The starting design is a 121-residue nanobody (VHH), modelled against a lipoprotein SmpA/OmlA domain-containing protein from Cytophagales. No experimental measurements are involved, so every structure and binding effect here is a computational prediction.

Target: MRFISKISFCLLLLASSCTPPSSIGGLDLEIWRGDRGACKGQRAALEENLVSVKPGLLGKSSNEIGRLFGAPDIQQLGKRNLKTYIYFLESGPHCTDKKLVSQSKKAVFRFNAVSLLTEINIQQAMPE

Starting design: QVQLVESGGGLVQAGGSLRLSCAASGYTSSIVVVGWFRQAPGKEREGVAAMRLSDDKPLYADSVKGRFTISRDKGKNTVYLQMDSLKPEDTATYYCAAMEVTRSGTAKFHWGQGTQVTVSS

In silico complex, binder last:
């Protein structure tokens, strides 16, 4: 009966949260998640959609953002351990070596101490 | 206008408990989160606990997880912070806050007057 128990457990998990959404508003999240670092050059076309859905993203937790957008290209812990998720929108030196500093355009998601998303900025400088 | 009025602060010994209340009025549909911040003298105001109004999902700062519980009474428009196992470092002015998402996609915070919590050793 081990096989039946595992199937039943997986089915319960799949019913609510196991599959990440394919889109949010007009933003294609499958393309977004599949273009890590914007290194396939596909995320740039999604910038306008990101801007349009931005108000609906504020107030989501960092875990929810990670489920929607995938792992950030860079995760930073800033002052007092506040999280910042960085997603590149354009390719750059980071695509050849992820340790390289990149000035490529990026979306910067800033979370407060309770891990609520409070800010999304699109910028071309290094995040502070 | 959003108005937030805190109550329930006071002096308590370390290891003790307090329950804060925040009576809210004037919510608009653009208010998405209500929660608690605190500020000790000489320090920046920091988030403590928050509740998302759409699904009542609670969120906590790491320093208070397991000790503090946020809850809400929808019928009274009141948000509570149950604070257990209080430590001297929890001493601060506690503010109720409501987060509005503006049409331009920015967060705007509305603040209560604050209530003092003092934890003696």
């Amino acid at each position: 009966m081990r096989f039946i128990s595992k199937i039943s457990f997986c089915l319960l998990l799949l019913a609510s949260s196991c599959t990440p959404p394919s889109s949010i508003g007009g933003l294609d999240l499958e393309i977004w998640r599949g273009d890590r670092g914007a290194c396939k050059g596909q995320r740039a076309a999604l910038e306008e959609n990101l801007v349009s859905v931005k108000p609906g993203l504020l107030g989501k937790s960092s875990n929810e953002i990670g489920r929607l957008f995938g792992a950030p290209d860079i995760q930073q812990l800033g002052k007092r351990n506040l999280k910042t998720y960085i997603y590149f929108l354009e390719s750059g030196p980071h695509c050849t070596d992820k340790k390289l500093v990149s000035q490529s355009k990026k979306a910067v998601f800033r979370f407060n101490a309770v891990s609520l998303l409070t800010e999304i900025n699109i910028q071309q400088a290094m995040p502070e | 206008q959003v108005q937030l009025v805190e109550s329930g602060g006071g002096l308590v010994q370390a290891g003790g408990s307090l329950r804060l209340s925040c009576a809210a009025s004037g919510y608009t549909s653009s208010i998405v989160v209500v929660g608690w911040f605190r500020q000790a003298p000489g320090k920046e105001r920091e988030g403590v606990a928050a509740m998302r109004l759409s699904d009542d999902k609670p969120l906590y700062a790491d320093s208070v997880k397991g000790r503090f519980t946020i809850s809400r009474d929808k019928g009274k428009n009141t948000v509570y912070l149950q604070m257990d196992s209080l430590k001297p470092e929890d001493t601060a002015t506690y503010y109720c806050a409501a987060m509005e998402v503006t049409r331009s996609g920015t967060a705007k915070f509305h603040w209560g007057q604050g209530t003092q919590v003092t934890v003696s050793s």

Residues are numbered sequentially along each chain, not by an antibody scheme. All three of the binder's CDR loops reach the target. V33 in CDR1 and L59 in CDR2 rest on the target's L116, a strand residue, while R52 in CDR2 forms a salt bridge with its helical E64. In CDR3, M99 lies against the target's loop residue L58, V101 against P55 and L58, and A107 against T118. Each variant is built from the best design so far, called the parent, and compared with it.

We begin with V101K, which replaces the CDR3 valine lying on the target's P55 and L58. The swap is expected to improve binding, and this variant becomes the parent. The lysine still leans on L58, probably through its hydrocarbon stem, but leaves P55. Further along the binder's loop, S104 gains a backbone hydrogen bond to the target's K54, G105 pairs backbone to backbone with I120, and T106 settles against E119. The benefit may therefore come from how CDR3 lies along the target's strand.

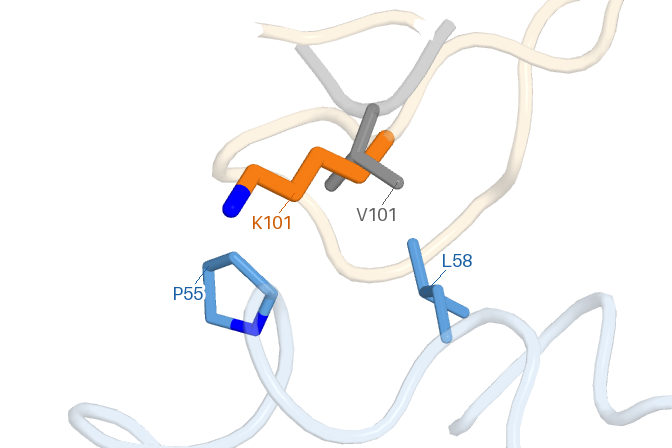
V101K beside the target's P55 and L58, with the old side chain gray, the new one orange and target residues blue. Dashes in these pictures mark polar contacts in a single prediction; a bond that most other predictions lack is treated as absent in the text.

Let's talk about G105L and T106N, made together in CDR3, where the glycine bonds to the backbone of the target's I120 and the threonine touches E119. The pair is predicted to hurt binding badly, and the parent stays. The variant has no reliable placement on the target. A leucine could crowd the close approach of the backbones, though the asparagine may also contribute.

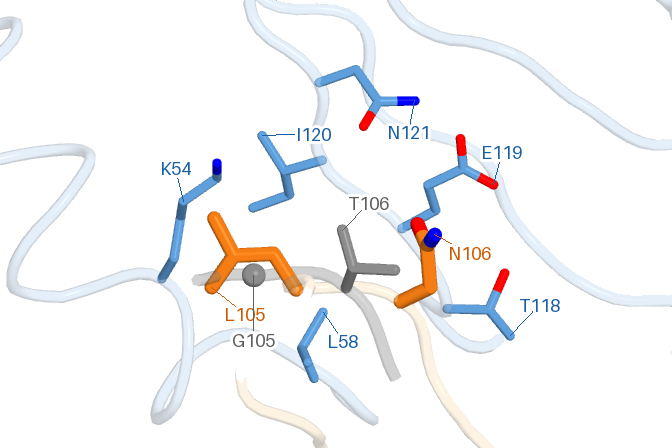
G105L and T106N near the target's K54, L58 and T118 through N121.

The next variant combines L59H and A107I. The binder's L59 rests on the target's L116, and A107 both touches T118 and hydrogen bonds with its backbone. In prediction, this looks like a far worse binder than the parent, and it is dropped. No dependable binding arrangement emerges. Histidine brings polarity to a greasy contact and isoleucine brings bulk to a backbone pairing, so either could be responsible.

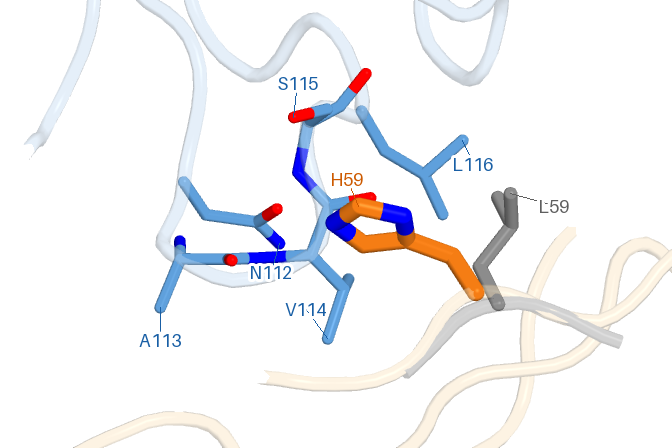
L59H laid onto the parent's pose, beside the target's N112 through L116.

R52N and M99R replace the CDR2 arginine paired with the target's E64 and the CDR3 methionine lying on its L58. This variant is computed to engage the target much less strongly than the parent, and it is set aside. Its position on the target becomes uncertain. Asparagine cannot form the salt bridge, and the new arginine puts a charge beside a hydrophobic side chain, but their effects cannot be separated.

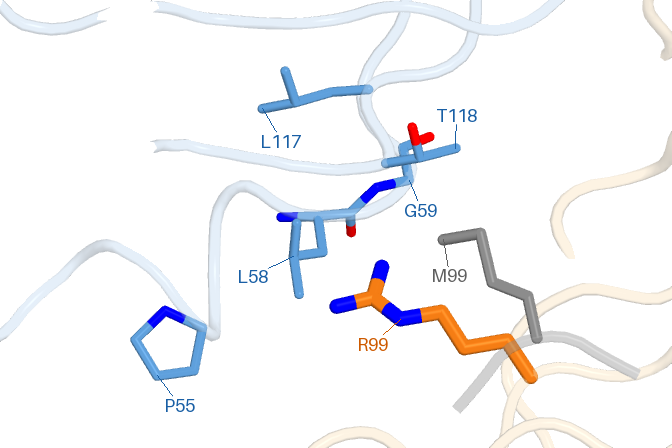
M99R laid onto the parent's pose, near the target's P55, L58, G59, L117 and T118.

G105P changes only the CDR3 glycine that pairs with the backbone of the target's I120. Carrying it, the binder is severely impaired in predicted binding, so the glycine stays. The model offers no trustworthy complex. Glycine has no side chain and can adopt backbone angles that other residues resist, and the loop probably needs that compactness or freedom here.

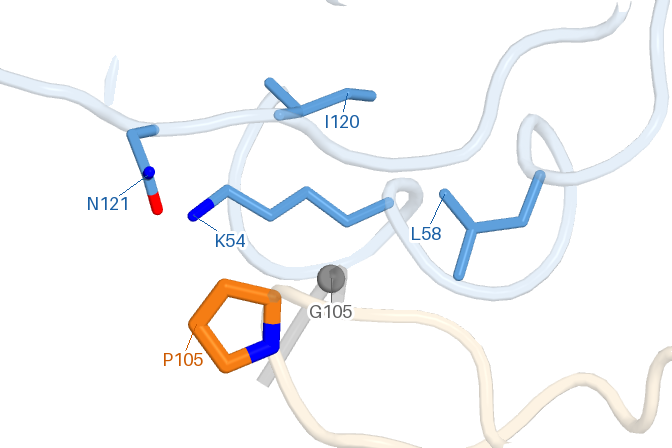
G105P beside the target's K54, L58, I120 and N121.

F109N replaces the CDR3 phenylalanine that lies against the target's T118 in the parent. The swap is expected to weaken binding greatly and is not kept. The binder no longer settles convincingly on the target. A small polar amide is probably a poor substitute for a broad ring, which can cover the threonine and may also brace CDR3.

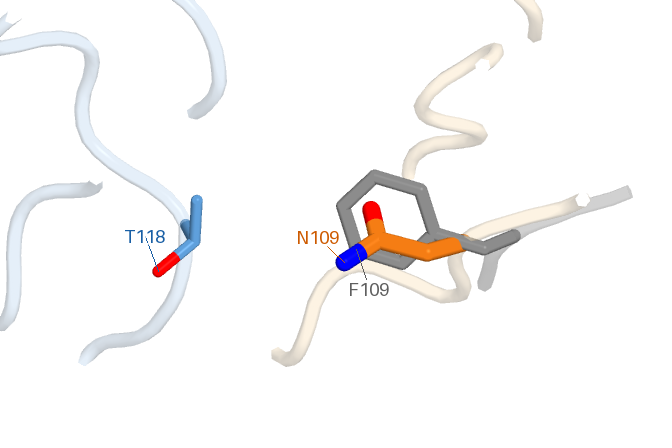
F109N beside the target's T118.

Now consider V32W with K101F. The binder's V32, in CDR1, only grazes the target's L58, while K101 leans on that same leucine. The model says the pair hurts binding sharply, and the parent stands. With no credible placement to inspect, we can only suspect that two large rings overcrowd this area, or that removing the lysine undoes its earlier benefit.

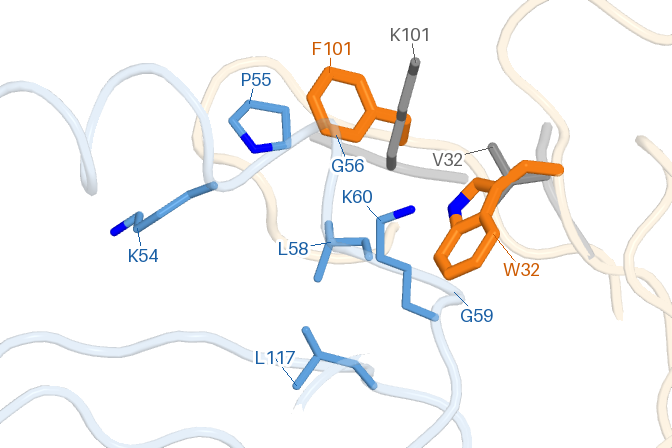
K101F and V32W laid onto the parent's pose, around the target's K54, P55, L58, G59 and K60.

V33L and T102P alter a CDR1 valine resting on the target's L116 and a CDR3 threonine that just brushes its P55 and L58. The modelled variant looks like a much poorer binder than the parent and is discarded. How it would sit on the target is unresolved. The longer leucine might not fit, or the proline might bend CDR3 out of shape.

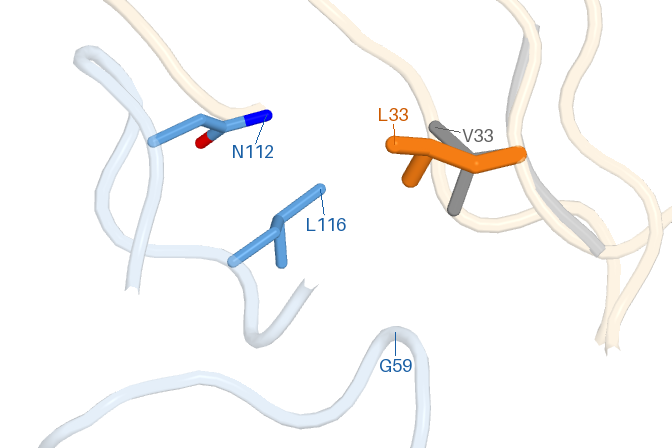
V33L laid onto the parent's pose, near the target's G59, N112 and L116.

F109I returns to the binder's phenylalanine on the target's T118, this time with a hydrophobic replacement. The variant is predicted to engage the target far less strongly than the parent, so F109 remains. Again no reliable complex forms in the model. Since both asparagine and isoleucine fall short, the size and flat shape of the ring probably matter beyond its greasiness.

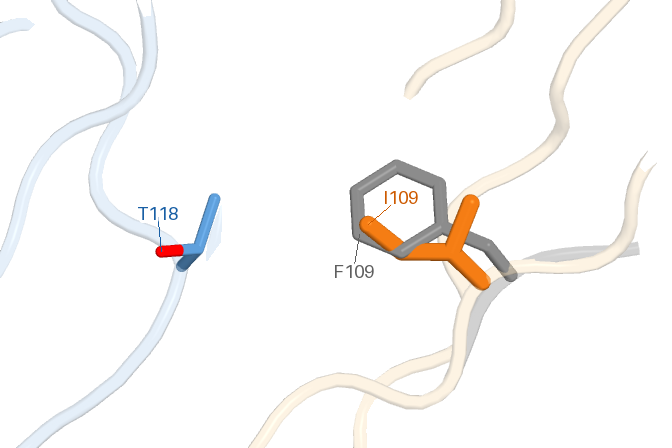
F109I beside the target's T118.

K57L and T106I replace a CDR2 lysine that skims the target's S61 and the CDR3 threonine lying on its E119. Carrying both, the binder is improved in predicted binding, and this becomes the parent. The binder's L57 makes no lasting contact, I106 stays on E119, and R52 gains a hydrogen bond to the backbone of the target's G59. Isoleucine keeps threonine's strand-friendly branching and may cover the glutamate's hydrocarbon stem better. The swaps come together, however, so neither can claim the gain.

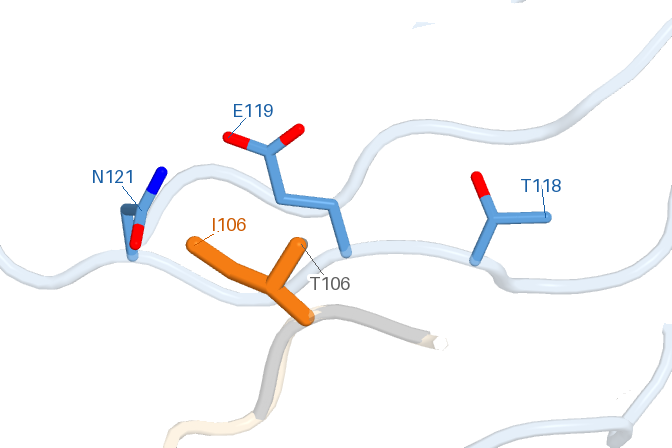
T106I beside the target's T118, E119 and N121.

L59Y replaces the binder's CDR2 leucine, which now touches both V114 and L116 on the target. The swap is expected to improve binding and is carried into the new parent. Tyrosine keeps those contacts and also reaches the target's S61. A broad ring plausibly covers this hydrophobic patch more fully than leucine does.

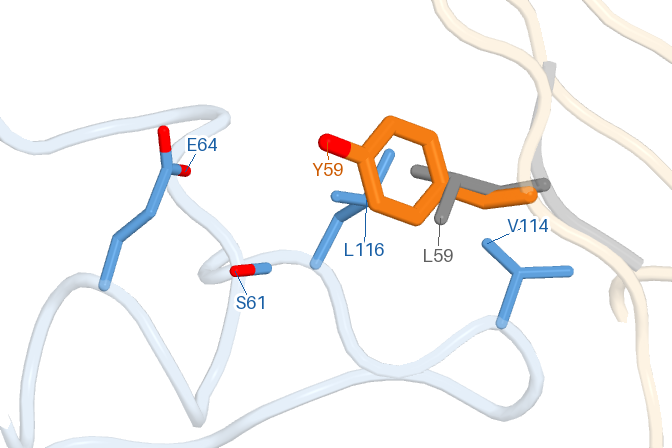
L59Y among the target's S61, E64, V114 and L116.

Let's turn to G105Q, at the CDR3 glycine still bonded to the backbone of the target's I120. It hurts predicted binding severely, and the parent is retained. The model cannot place this variant with any assurance. Flexible, polar glutamine joins rigid proline, and leucine in its paired swap, which suggests that this spot favors having no side chain at all.

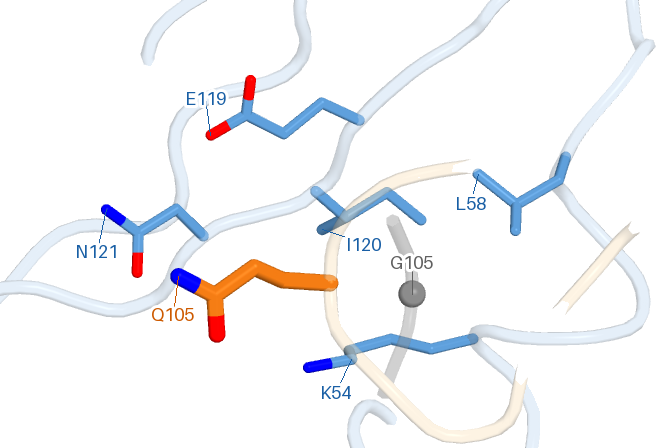
G105Q near the target's K54, L58, E119, I120 and N121.

V32A trims the CDR1 valine that lightly touches the target's L58. In the model, this variant looks like neither a better nor a worse binder than the parent, which stays. The alanine has no consistent contact, and the binder's K101 loses a contact with the target's P55 that it has regained in the parent. Both contacts appear to be marginal.

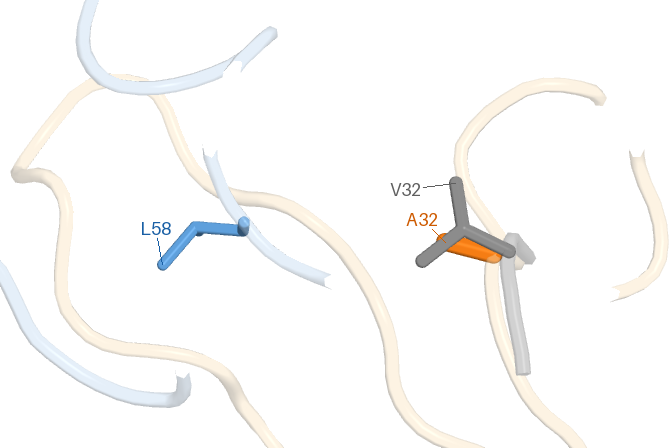
V32A beside the target's L58.

Y59F removes the hydroxyl from the binder's tyrosine, which lies on the target's S61, V114 and L116. The variant is computed to engage the target about as strongly as the parent, so the tyrosine is kept. Phenylalanine holds V114 and L116 but loses S61, suggesting that the ring does most of the work. The target's R80 also trades its salt bridge with the binder's framework E46 for one with E44, a shift the local contacts do not explain.

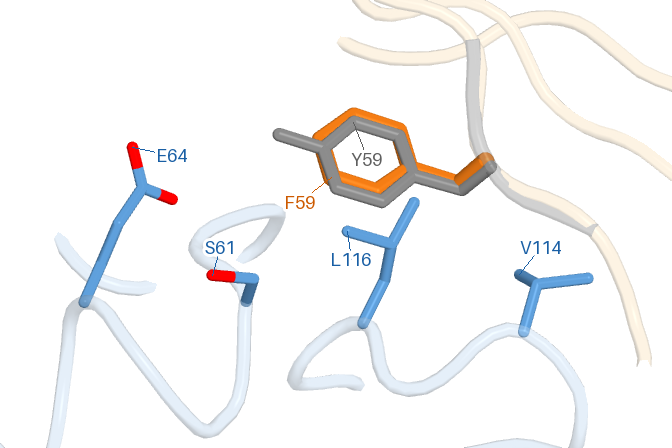
Y59F among the target's S61, E64, V114 and L116.

F109L puts leucine in place of the CDR3 ring resting on the target's T118. Carrying it, the binder is plainly impaired in predicted binding, and the parent stays. L109 makes no persistent contact, and the binder's M99 comes off the target's L58. The setback is milder than with asparagine or isoleucine, but all three suggest that the ring both reaches T118 and supports the surrounding loop.

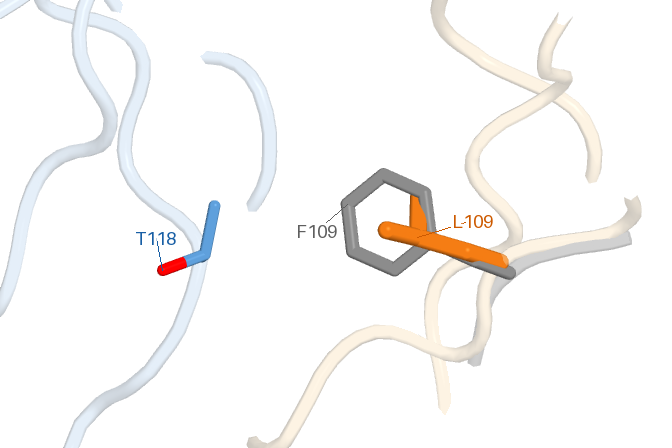
F109L beside the target's T118.

The best design overall is the L59Y variant, which also carries V101K, K57L and T106I. It is predicted to bind far better than the starting design, and its interface is modelled with confidence.

Final design: QVQLVESGGGLVQAGGSLRLSCAASGYTSSIVVVGWFRQAPGKEREGVAAMRLSDDLPYYADSVKGRFTISRDKGKNTVYLQMDSLKPEDTATYYCAAMEKTRSGIAKFHWGQGTQVTVSS

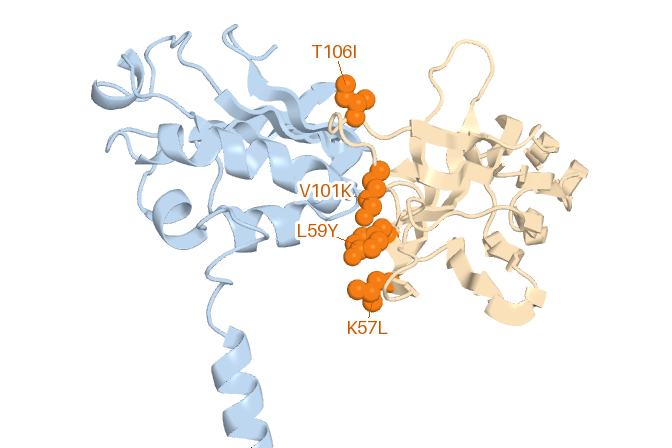
The final complex, with the target pale blue, the binder pale orange and side chains that differ from the start as orange spheres.

For this target, the predictions favor a CDR3 that pairs its backbone with the strand from T118 to I120. On the binder, that means glycine at 105 and phenylalanine at 109, with the best design holding a small alanine at 107 and isoleucine at 106 against the target's E119. Lysine is favored over valine at binder position 101, where it joins M99 on the target's L58. The target's V114 and L116 suit a tyrosine or phenylalanine ring at binder position 59, with V33 also resting on L116. Around these, the best design pairs its R52 with the target's E64 and G59 backbone, and its E46 with R80. Binder position 32 tolerates shrinking to alanine.

The predictions argue most clearly against adding a side chain at binder position 105 or giving up the ring at 109. They also disfavor V32W with K101F, V33L with T102P, L59H with A107I, and R52N with M99R, though those warnings apply to the pairs and do not single out either swap.